The target is a PIN domain nuclease from the TACK group.

Target sequence: MEADEIVVDASVVVKWFLAEEDSEKALKLRDDHVSHKVILSAPTLMIYEVLNALKYSKVYSGEELSLIAKSLNGYGFKLYQLEGNLKERTIKTAAKHDLTIYDASYIALAEHLNTKLYTADNELAEKVPENVATIEEYPTQSNIREL

Starting minibinder sequence: SSIREELSEAIERLERIIRRAETISDEEFIREIKEFVDRFRFEKRDPQALSSVIKPMLSFLFAAVALPGALSREDMVKYLKLLLKRIKEYRAEQ

Computed backbone of the complex, before any changes:
Amino acid sequence: MEADEIVVDASVVVKWFLAEEDSEKALKLRDDHVSHKVILSAPTLMIYEVLNALKYSKVYSGEELSLIAKSLNGYGFKLYQLEGNLKERTIKTAAKHDLTIYDASYIALAEHLNTKLYTADNELAEKVPENVATIEEYPTQSNIREL
Amino acid sequence: SSIREELSEAIERLERIIRRAETISDEEFIREIKEFVDRFRFEKRDPQALSSVIKPMLSFLFAAVALPGALSREDMVKYLKLLLKRIKEYRAEQ
């Protein structure tokens, strides 16, 4: 049985590598991907955004950041180039919602895949609620944990 | 005190894993890492005792045992050496 595909952005993936107070849902999503319960998809842009955010956080040395960069290749994200039909969708999405091309590329991919983008950006989720959910909305194994 | 002793035990275990990495199988290497992560889950004991870097580095090891191809053995050994350095530095501050 094939796992569901969802889109993630850099704001979520960065939480895998920084100790932030709201990391629990992002780490659950990572663990679900690693265990093959979900497929994580993103524009190729996501990799650049993650590495740039980690570089400017100053948390990691250059050698550590290099190993993180290698590990991102190993996670097996489905990465999409901005080309063909997806390029057209991205342009239309940016114009429709008055978004940057960067934000629109994630949302257009979610539309293309008939799924949701999970983001830590609450303003983006409010602006395009049809295709964007906050990471806090990501399901946990809720029935057991609601003790 | 007790966190400092726990960090010393973690250091000894990591040093052992690193030394053995050249001679043991991939399966045994991954099992050693898994046992380390299971044994030294500092979050359960004192979540405020760890630096902002050590927690995510330990969290990565948990994911890495499920994705053994995410890093080569050589790169995983480099990662363990960097984690070891961070733990030693943190212990020295305690």

All structures and binding effects described here are computed predictions, not measurements.

## Candidate 1

Is Val53Phe likely to make the binder stickier toward the target? No, likely less sticky, so the starting design remains the parent, the best design so far. In binder helix 3, valine rests against target Val59 and Tyr60, while phenylalanine keeps only Val59. Despite new contacts elsewhere, the larger ring seems to fit this target loop less well.

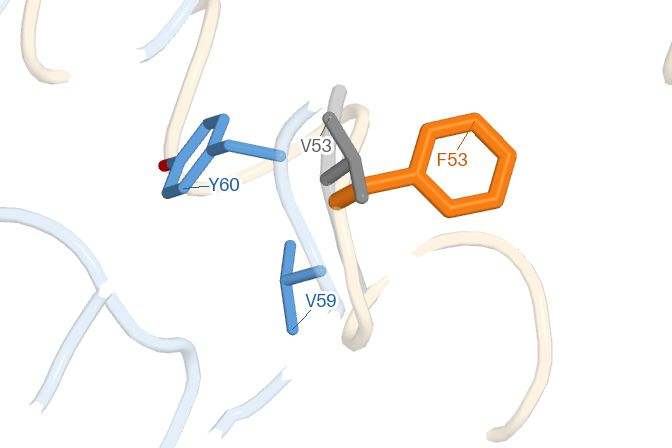
Val53Phe beside target Val59 and Tyr60, with the old side chain gray, the new one orange and target residues blue. Dashes in these pictures mark polar contacts in a single prediction; the text counts only contacts that most of the models share.

## Candidate 2

Does the Leu67Gln variant represent an improvement in binding? No, a predicted regression. Leu67, in a binder loop, lies against target Val34 and Tyr75. Glutamine loses Tyr75, as does binder Phe60, which picks up target Phe17. A polar amide is probably a poor substitute for leucine on this hydrophobic patch.

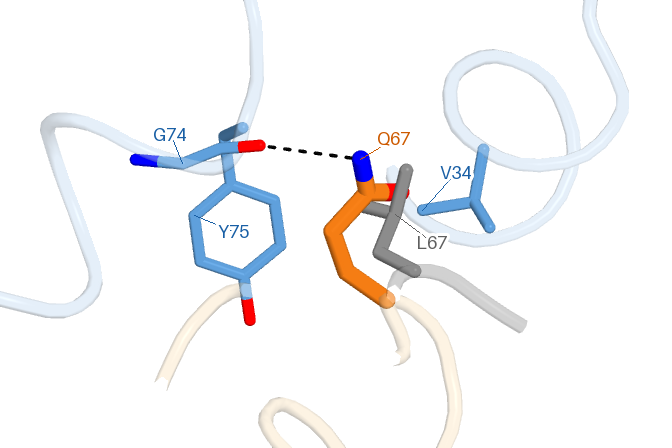
Leu67Gln with target Val34, Gly74 and Tyr75.

## Candidate 3

Is predicted binding gained or reduced with Pro56Lys? Reduced. Like proline, lysine at this helix 3 position touches target Phe17 and Leu18, and it adds hydrogen bonds to the target's Ser23 and Lys15 backbone. The contacts alone do not explain the loss, though partly burying a charge may cost more than those bonds repay.

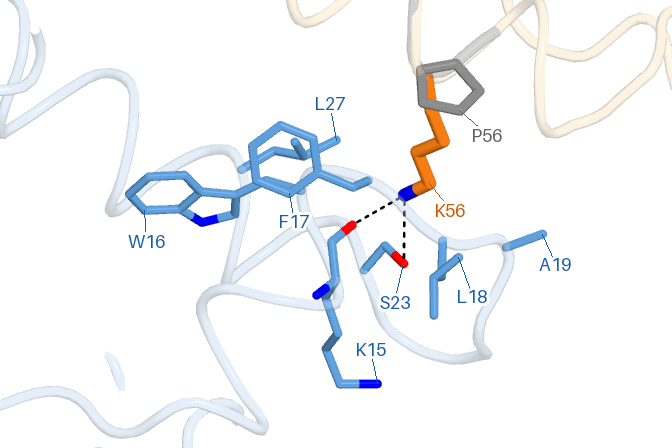
Pro56Lys with target Lys15, Phe17, Leu18 and Ser23.

## Candidate 4

Do Ser52Ala, Leu71Pro and Tyr79Leu together help or hurt? They hurt predicted binding greatly. Binder loop residue 71 loses its hold on target Lys70 and Ser71, and residue 79 in helix 4 now only grazes target Leu67. Binder position 52 hardly reaches the target either way. Lost packing and a loop constrained by proline are plausible causes, but no mutation can be singled out.

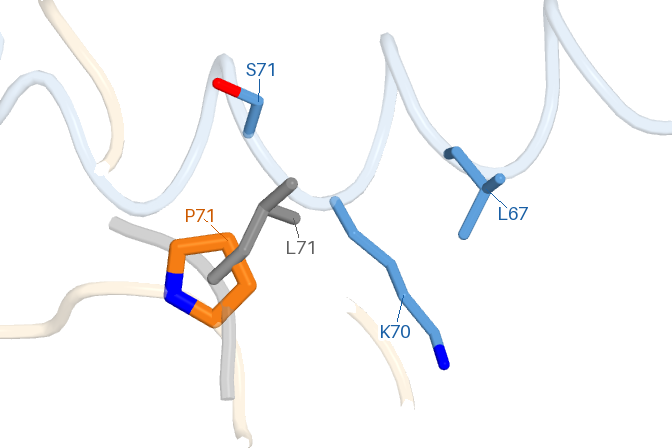
Leu71Pro with target Leu67, Lys70 and Ser71.

## Candidate 5

What does Pro56Gln do to binding? It leaves predicted binding about unchanged, and the parent stays. Glutamine keeps target Phe17 and Leu18, reaches Ala19 and hydrogen-bonds to the Leu18 backbone. The site appears to tolerate a longer, neutral side chain without rewarding the extra contacts.

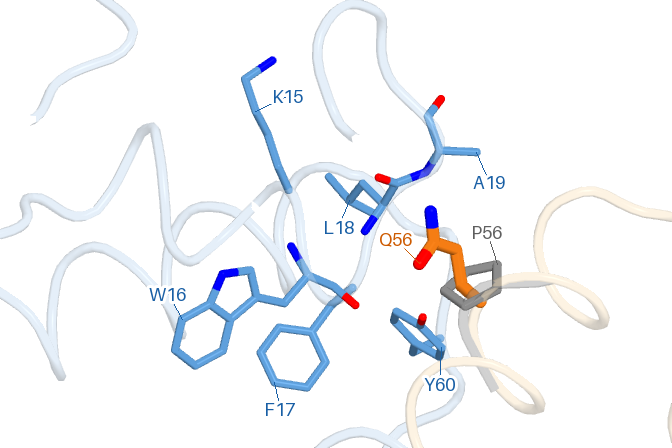
Pro56Gln with target Phe17, Leu18 and Ala19.

## Candidate 6

Is Phe62Arg likely to make the binder stickier? Yes, likely stickier, and this candidate becomes the parent. Phenylalanine in helix 3 only brushes target Asp31, and arginine makes no lasting target contact, so direct contacts do not explain the gain. A positive charge may suit a position near an aspartate better than a hydrophobic ring does.

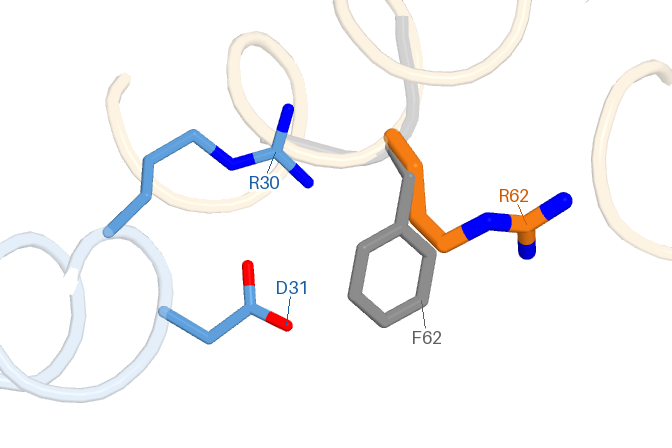
Phe62Arg with target Arg30 and Asp31.

## Candidate 7

Does Leu67Lys improve on the parent's binding? No, it is a large predicted regression. Lysine still touches target Val34, but trades packing against target Tyr75 for a hydrogen bond to its backbone. As with glutamine, this suggests that the binder loop needs a nonpolar side chain spanning both residues.

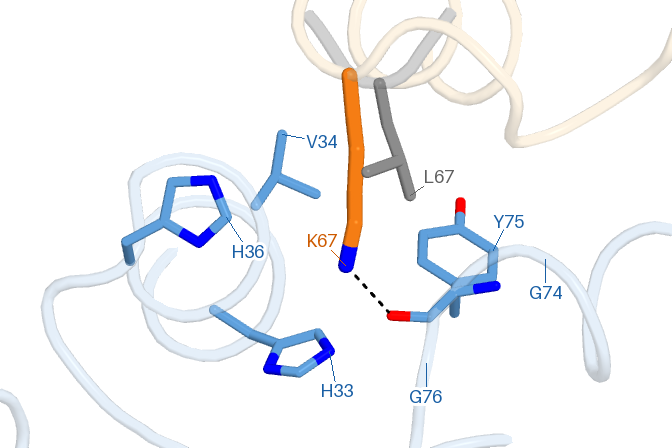
Leu67Lys with target Val34, His36 and Tyr75.

## Candidate 8

Is binding gained or reduced with Ser51Asp, Leu67Val and Arg86Gly? Sharply reduced, in the prediction. In helix 4, glycine removes arginine's salt bridge to target Glu64 and its hydrogen bond to the target Val59 backbone. Binder Val67 touches target Gly74 and Tyr75 but misses Val34, and binder loop residue 51 gives up a glancing contact with target Ala19. Binder Pro56 also leaves target Phe17 and Leu18. Several of these losses could contribute.

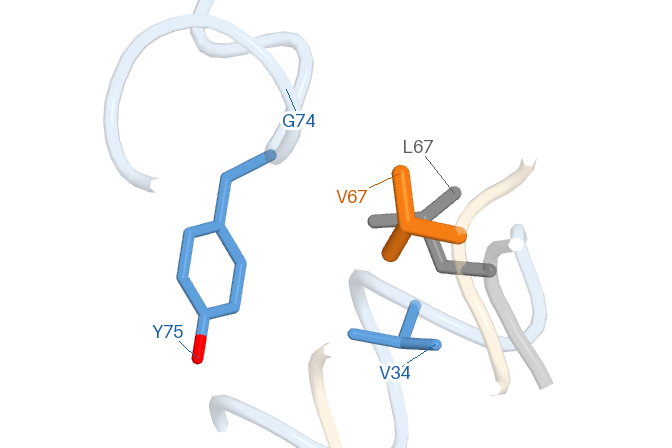
Leu67Val with target Val34, Gly74 and Tyr75.

## Candidate 9

Do Leu67Ile, Lys78Met and Tyr79Leu help or hurt? They hurt predicted binding. Isoleucine retains target Val34 and Tyr75, binder Leu79 still meets target Leu67, and methionine removes a positive charge near target Lys70. Binder Pro56 loses target Phe17 while its helix 3 neighbours gain contacts. These changes offer no clear explanation, a reminder that mild-looking mutations can carry a cost.

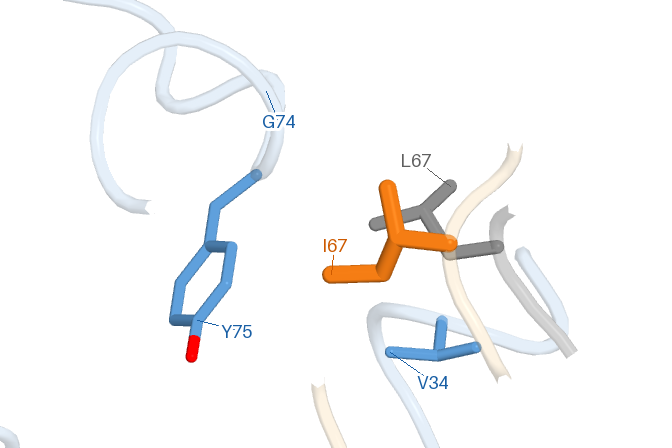
Leu67Ile with target Val34, Gly74 and Tyr75.

## Candidate 10

What do Ser59Ala, Ala63Gly and Ala66Asp do to binding? They are predicted to impair it severely. Along helix 3, position 59 loses its hydrogen bonds to target Arg30, and position 63 now scarcely reaches that arginine. Binder Asp66 brings a negative charge near target Asp31. Lost bonds, repulsion and a helix loosened by glycine may all play a part.

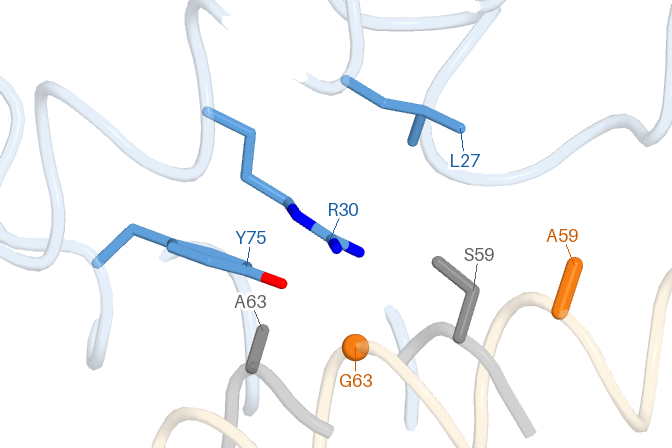
Ser59Ala and Ala63Gly with target Leu27, Arg30 and Tyr75.

## Candidate 11

Is Ala70Met likely to make the binder stickier? Yes, likely stickier, and it joins Phe62Arg in the parent. Alanine in this binder loop only skims target Lys70, Ser71 and Gly74, whereas methionine settles against target Ser71, Gly74 and Tyr75. The larger nonpolar side chain probably fills space left open along the target helix.

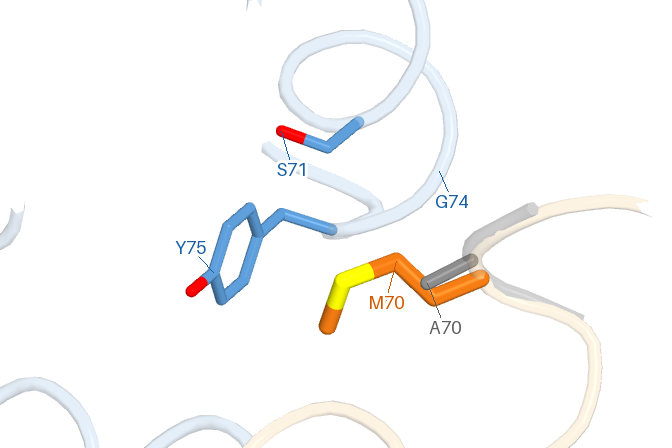
Ala70Met with target Ser71, Gly74 and Tyr75.

## Candidate 12

Does the variant with Ser59Lys, Met70Arg and Lys78His represent an improvement? No, a large regression in predicted binding. Binder Lys59 abandons target Arg30 for target Leu27 and the backbone of Lys15 and Leu18. Binder Arg70 loses methionine's packing, while His78 in helix 4 keeps target Leu67. The losses at binder positions 59 and 70 are plausible causes, though neither is tested alone.

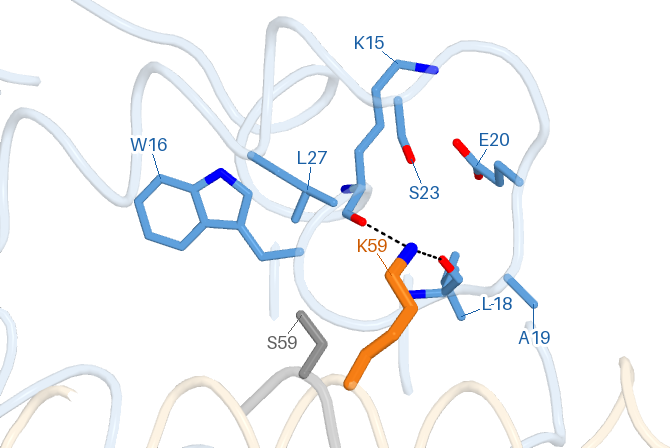
Ser59Lys with target Lys15, Leu18 and Leu27.

## Candidate 13

Is predicted binding gained or reduced with Met57Arg? Neither; it is about unchanged, and the parent stays. Methionine in helix 3 lightly touches target Tyr60 and Glu64. Arginine presses against that tyrosine, forms a salt bridge with the glutamate and hydrogen-bonds to the target Val59 backbone. However, binder Val53 loses target Val59 and Tyr60, and binder Pro56 loses target Phe17, so gains and losses may cancel.

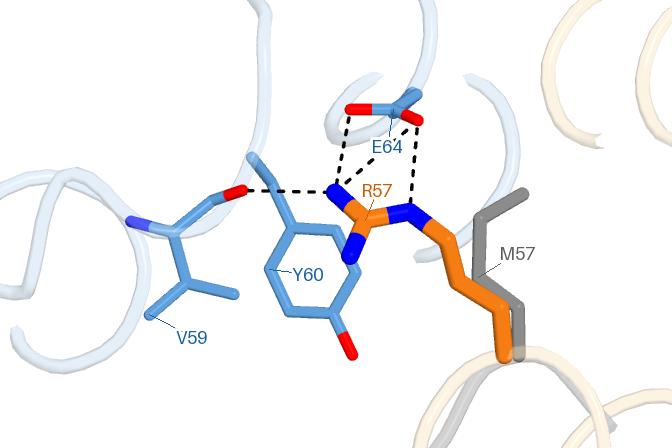
Met57Arg with target Val59, Tyr60 and Glu64.

## Candidate 14

Does Met70Val help or hurt? Neither; predicted binding is about the same, so the parent keeps methionine. Valine covers the same target residues, Ser71, Gly74 and Tyr75. This binder position seems to favor a nonpolar side chain larger than alanine without demanding one shape.

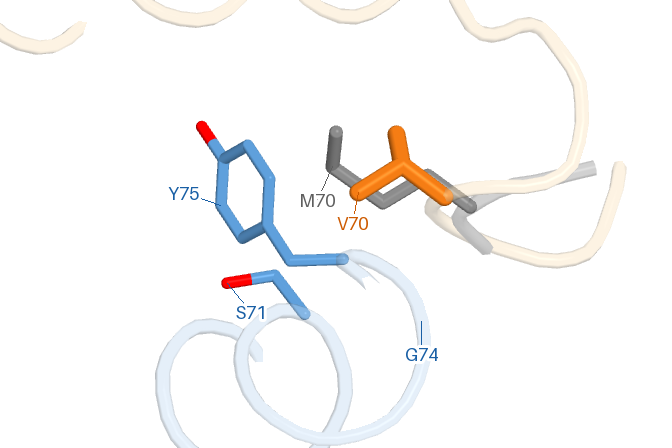
Met70Val with target Ser71, Gly74 and Tyr75.

## Candidate 15

What does Pro56Met do to binding? It leaves predicted binding about unchanged, and the parent stays. Methionine adds target Trp16 and Ala19 to proline's contacts with Phe17 and Leu18. As with glutamine here, touching more of the target brings no clear benefit by itself.

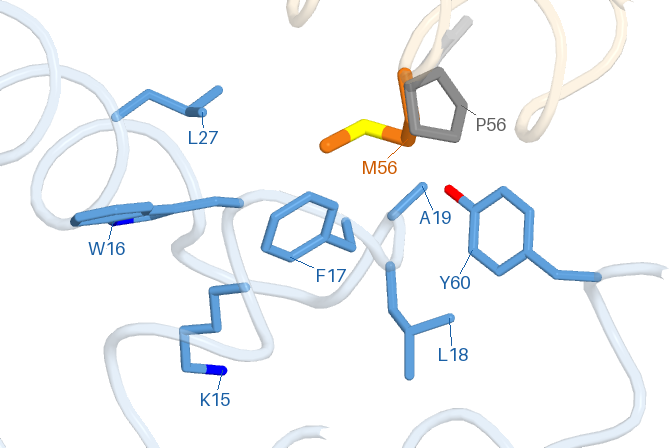
Pro56Met with target Trp16, Phe17, Leu18 and Ala19.

## Candidate 16

Are Met57Arg, Ala63Asp and Arg86Glu likely to make the binder stickier? No, likely far less sticky. Binder Arg57 again pairs with target Glu64, while binder Val53 loses its packing. Binder Asp63 gains a salt bridge to target Arg30 and a hydrogen bond to Tyr75, but sits near target Asp31. Binder Glu86 replaces a salt bridge to target Glu64 with a like charge. Repulsion may outweigh the new bonds.

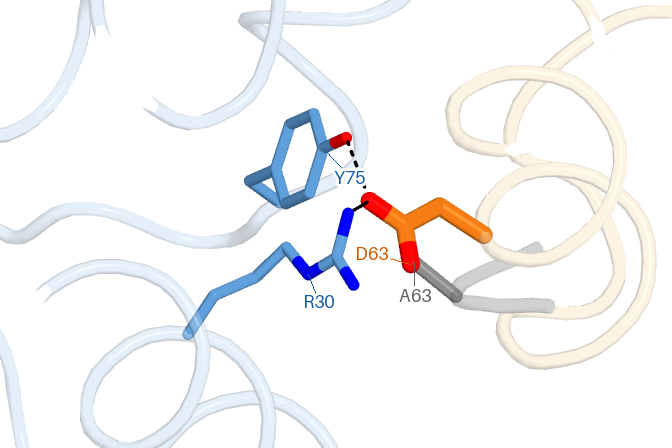
Ala63Asp with target Arg30 and Tyr75.

## Candidate 17

Does the variant with Phe42Pro, Pro56Met and Phe60Leu represent an improvement in binding? Yes, a predicted improvement, and all three mutations enter the parent. In helix 3, Phe60 rests only on target Ser71, whereas leucine also reaches target Phe17 and Tyr75. Binder Met56 again spans target Trp16 to Ala19, and binder Met57 gains target Glu64. Binder loop position 42 has no stable target contact either way. Since Pro56Met alone is neutral, the gain probably depends on one or both of the other mutations.

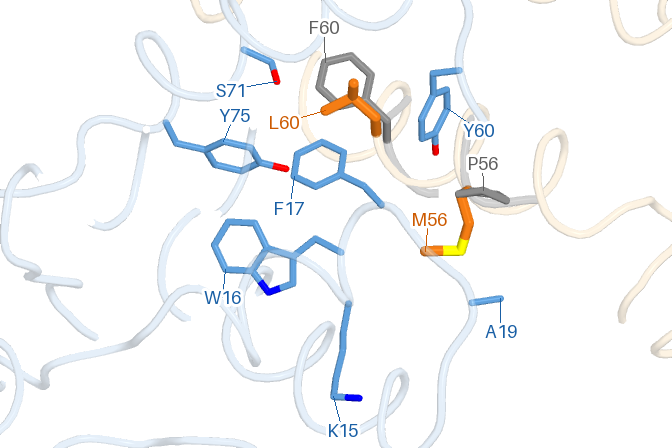
Pro56Met and Phe60Leu with target Trp16, Phe17, Ala19, Ser71 and Tyr75.

## Candidate 18

Is predicted binding gained or reduced with Val53Tyr, Ser59Ala and Leu60Tyr? Greatly reduced. Binder Tyr53 keeps valine's contacts and adds a hydrogen bond to target Glu64. But binder Ala59 loses the hydrogen bonds to target Arg30, and binder Tyr60 loses target Phe17 and Tyr75. Both the missing bonds and a poorer fit of the bulky rings could be responsible.

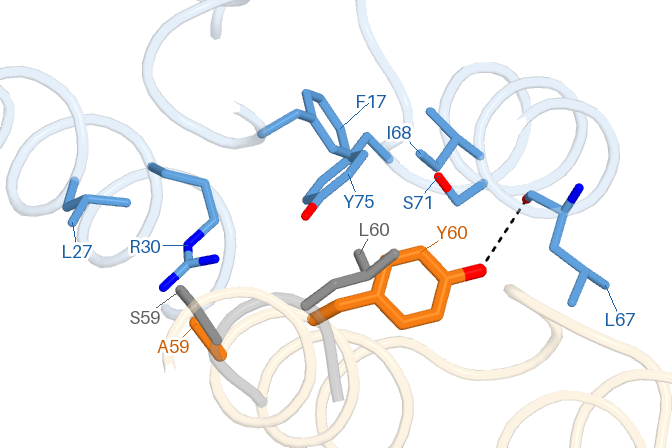
Leu60Tyr and Ser59Ala with target Phe17, Arg30, Ser71 and Tyr75.

## What the predictions favor

The best design is candidate 17, carrying Phe42Pro, Pro56Met, Phe60Leu, Phe62Arg and Ala70Met. It is predicted to bind far better than the starting design, and its interface is modelled with confidence.

Final sequence: SSIREELSEAIERLERIIRRAETISDEEFIREIKEFVDRFRPEKRDPQALSSVIKMMLSLLRAAVALPGMLSREDMVKYLKLLLKRIKEYRAEQ

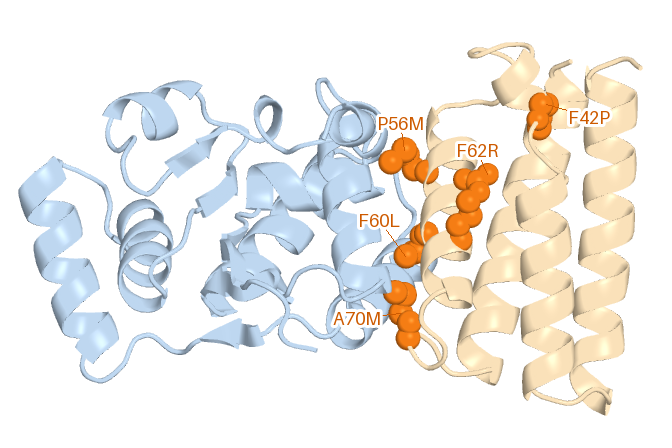
The whole final complex, with the target pale blue, the binder pale orange and side chains that differ from the start as orange spheres.

The predictions favor a largely nonpolar face on binder helix 3 and the following loop. Binder Val53 suits target Val59 and Tyr60, and binder Leu60 spans target Phe17, Ser71 and Tyr75. Binder Leu67 covers target Val34 and Tyr75, while methionine or valine at binder position 70 lies over target Gly74. Binder position 56 accepts proline, glutamine or methionine, and position 62 does better with arginine than phenylalanine. Binder Leu71, Lys78, Tyr79 and Leu82 line the target helix from Glu63 to Ser71.

The favored designs also keep their polar anchors: binder Ser59 bonds to target Arg30 with the small binder Ala63 alongside, and binder Arg86 pairs with target Glu64. Support for these comes only from combined mutations, and the salt bridge from binder Asp75 to target Lys70 is untested.

On the binder, the predictions argue against phenylalanine at 53, lysine at 56, and glutamine or lysine at 67. More tentatively, they discourage replacing Ser59, putting arginine at 70 or proline at 71, and placing acidic side chains near target Asp31 or Glu64. They favor preserving close nonpolar packing over trading it for extra hydrogen bonds.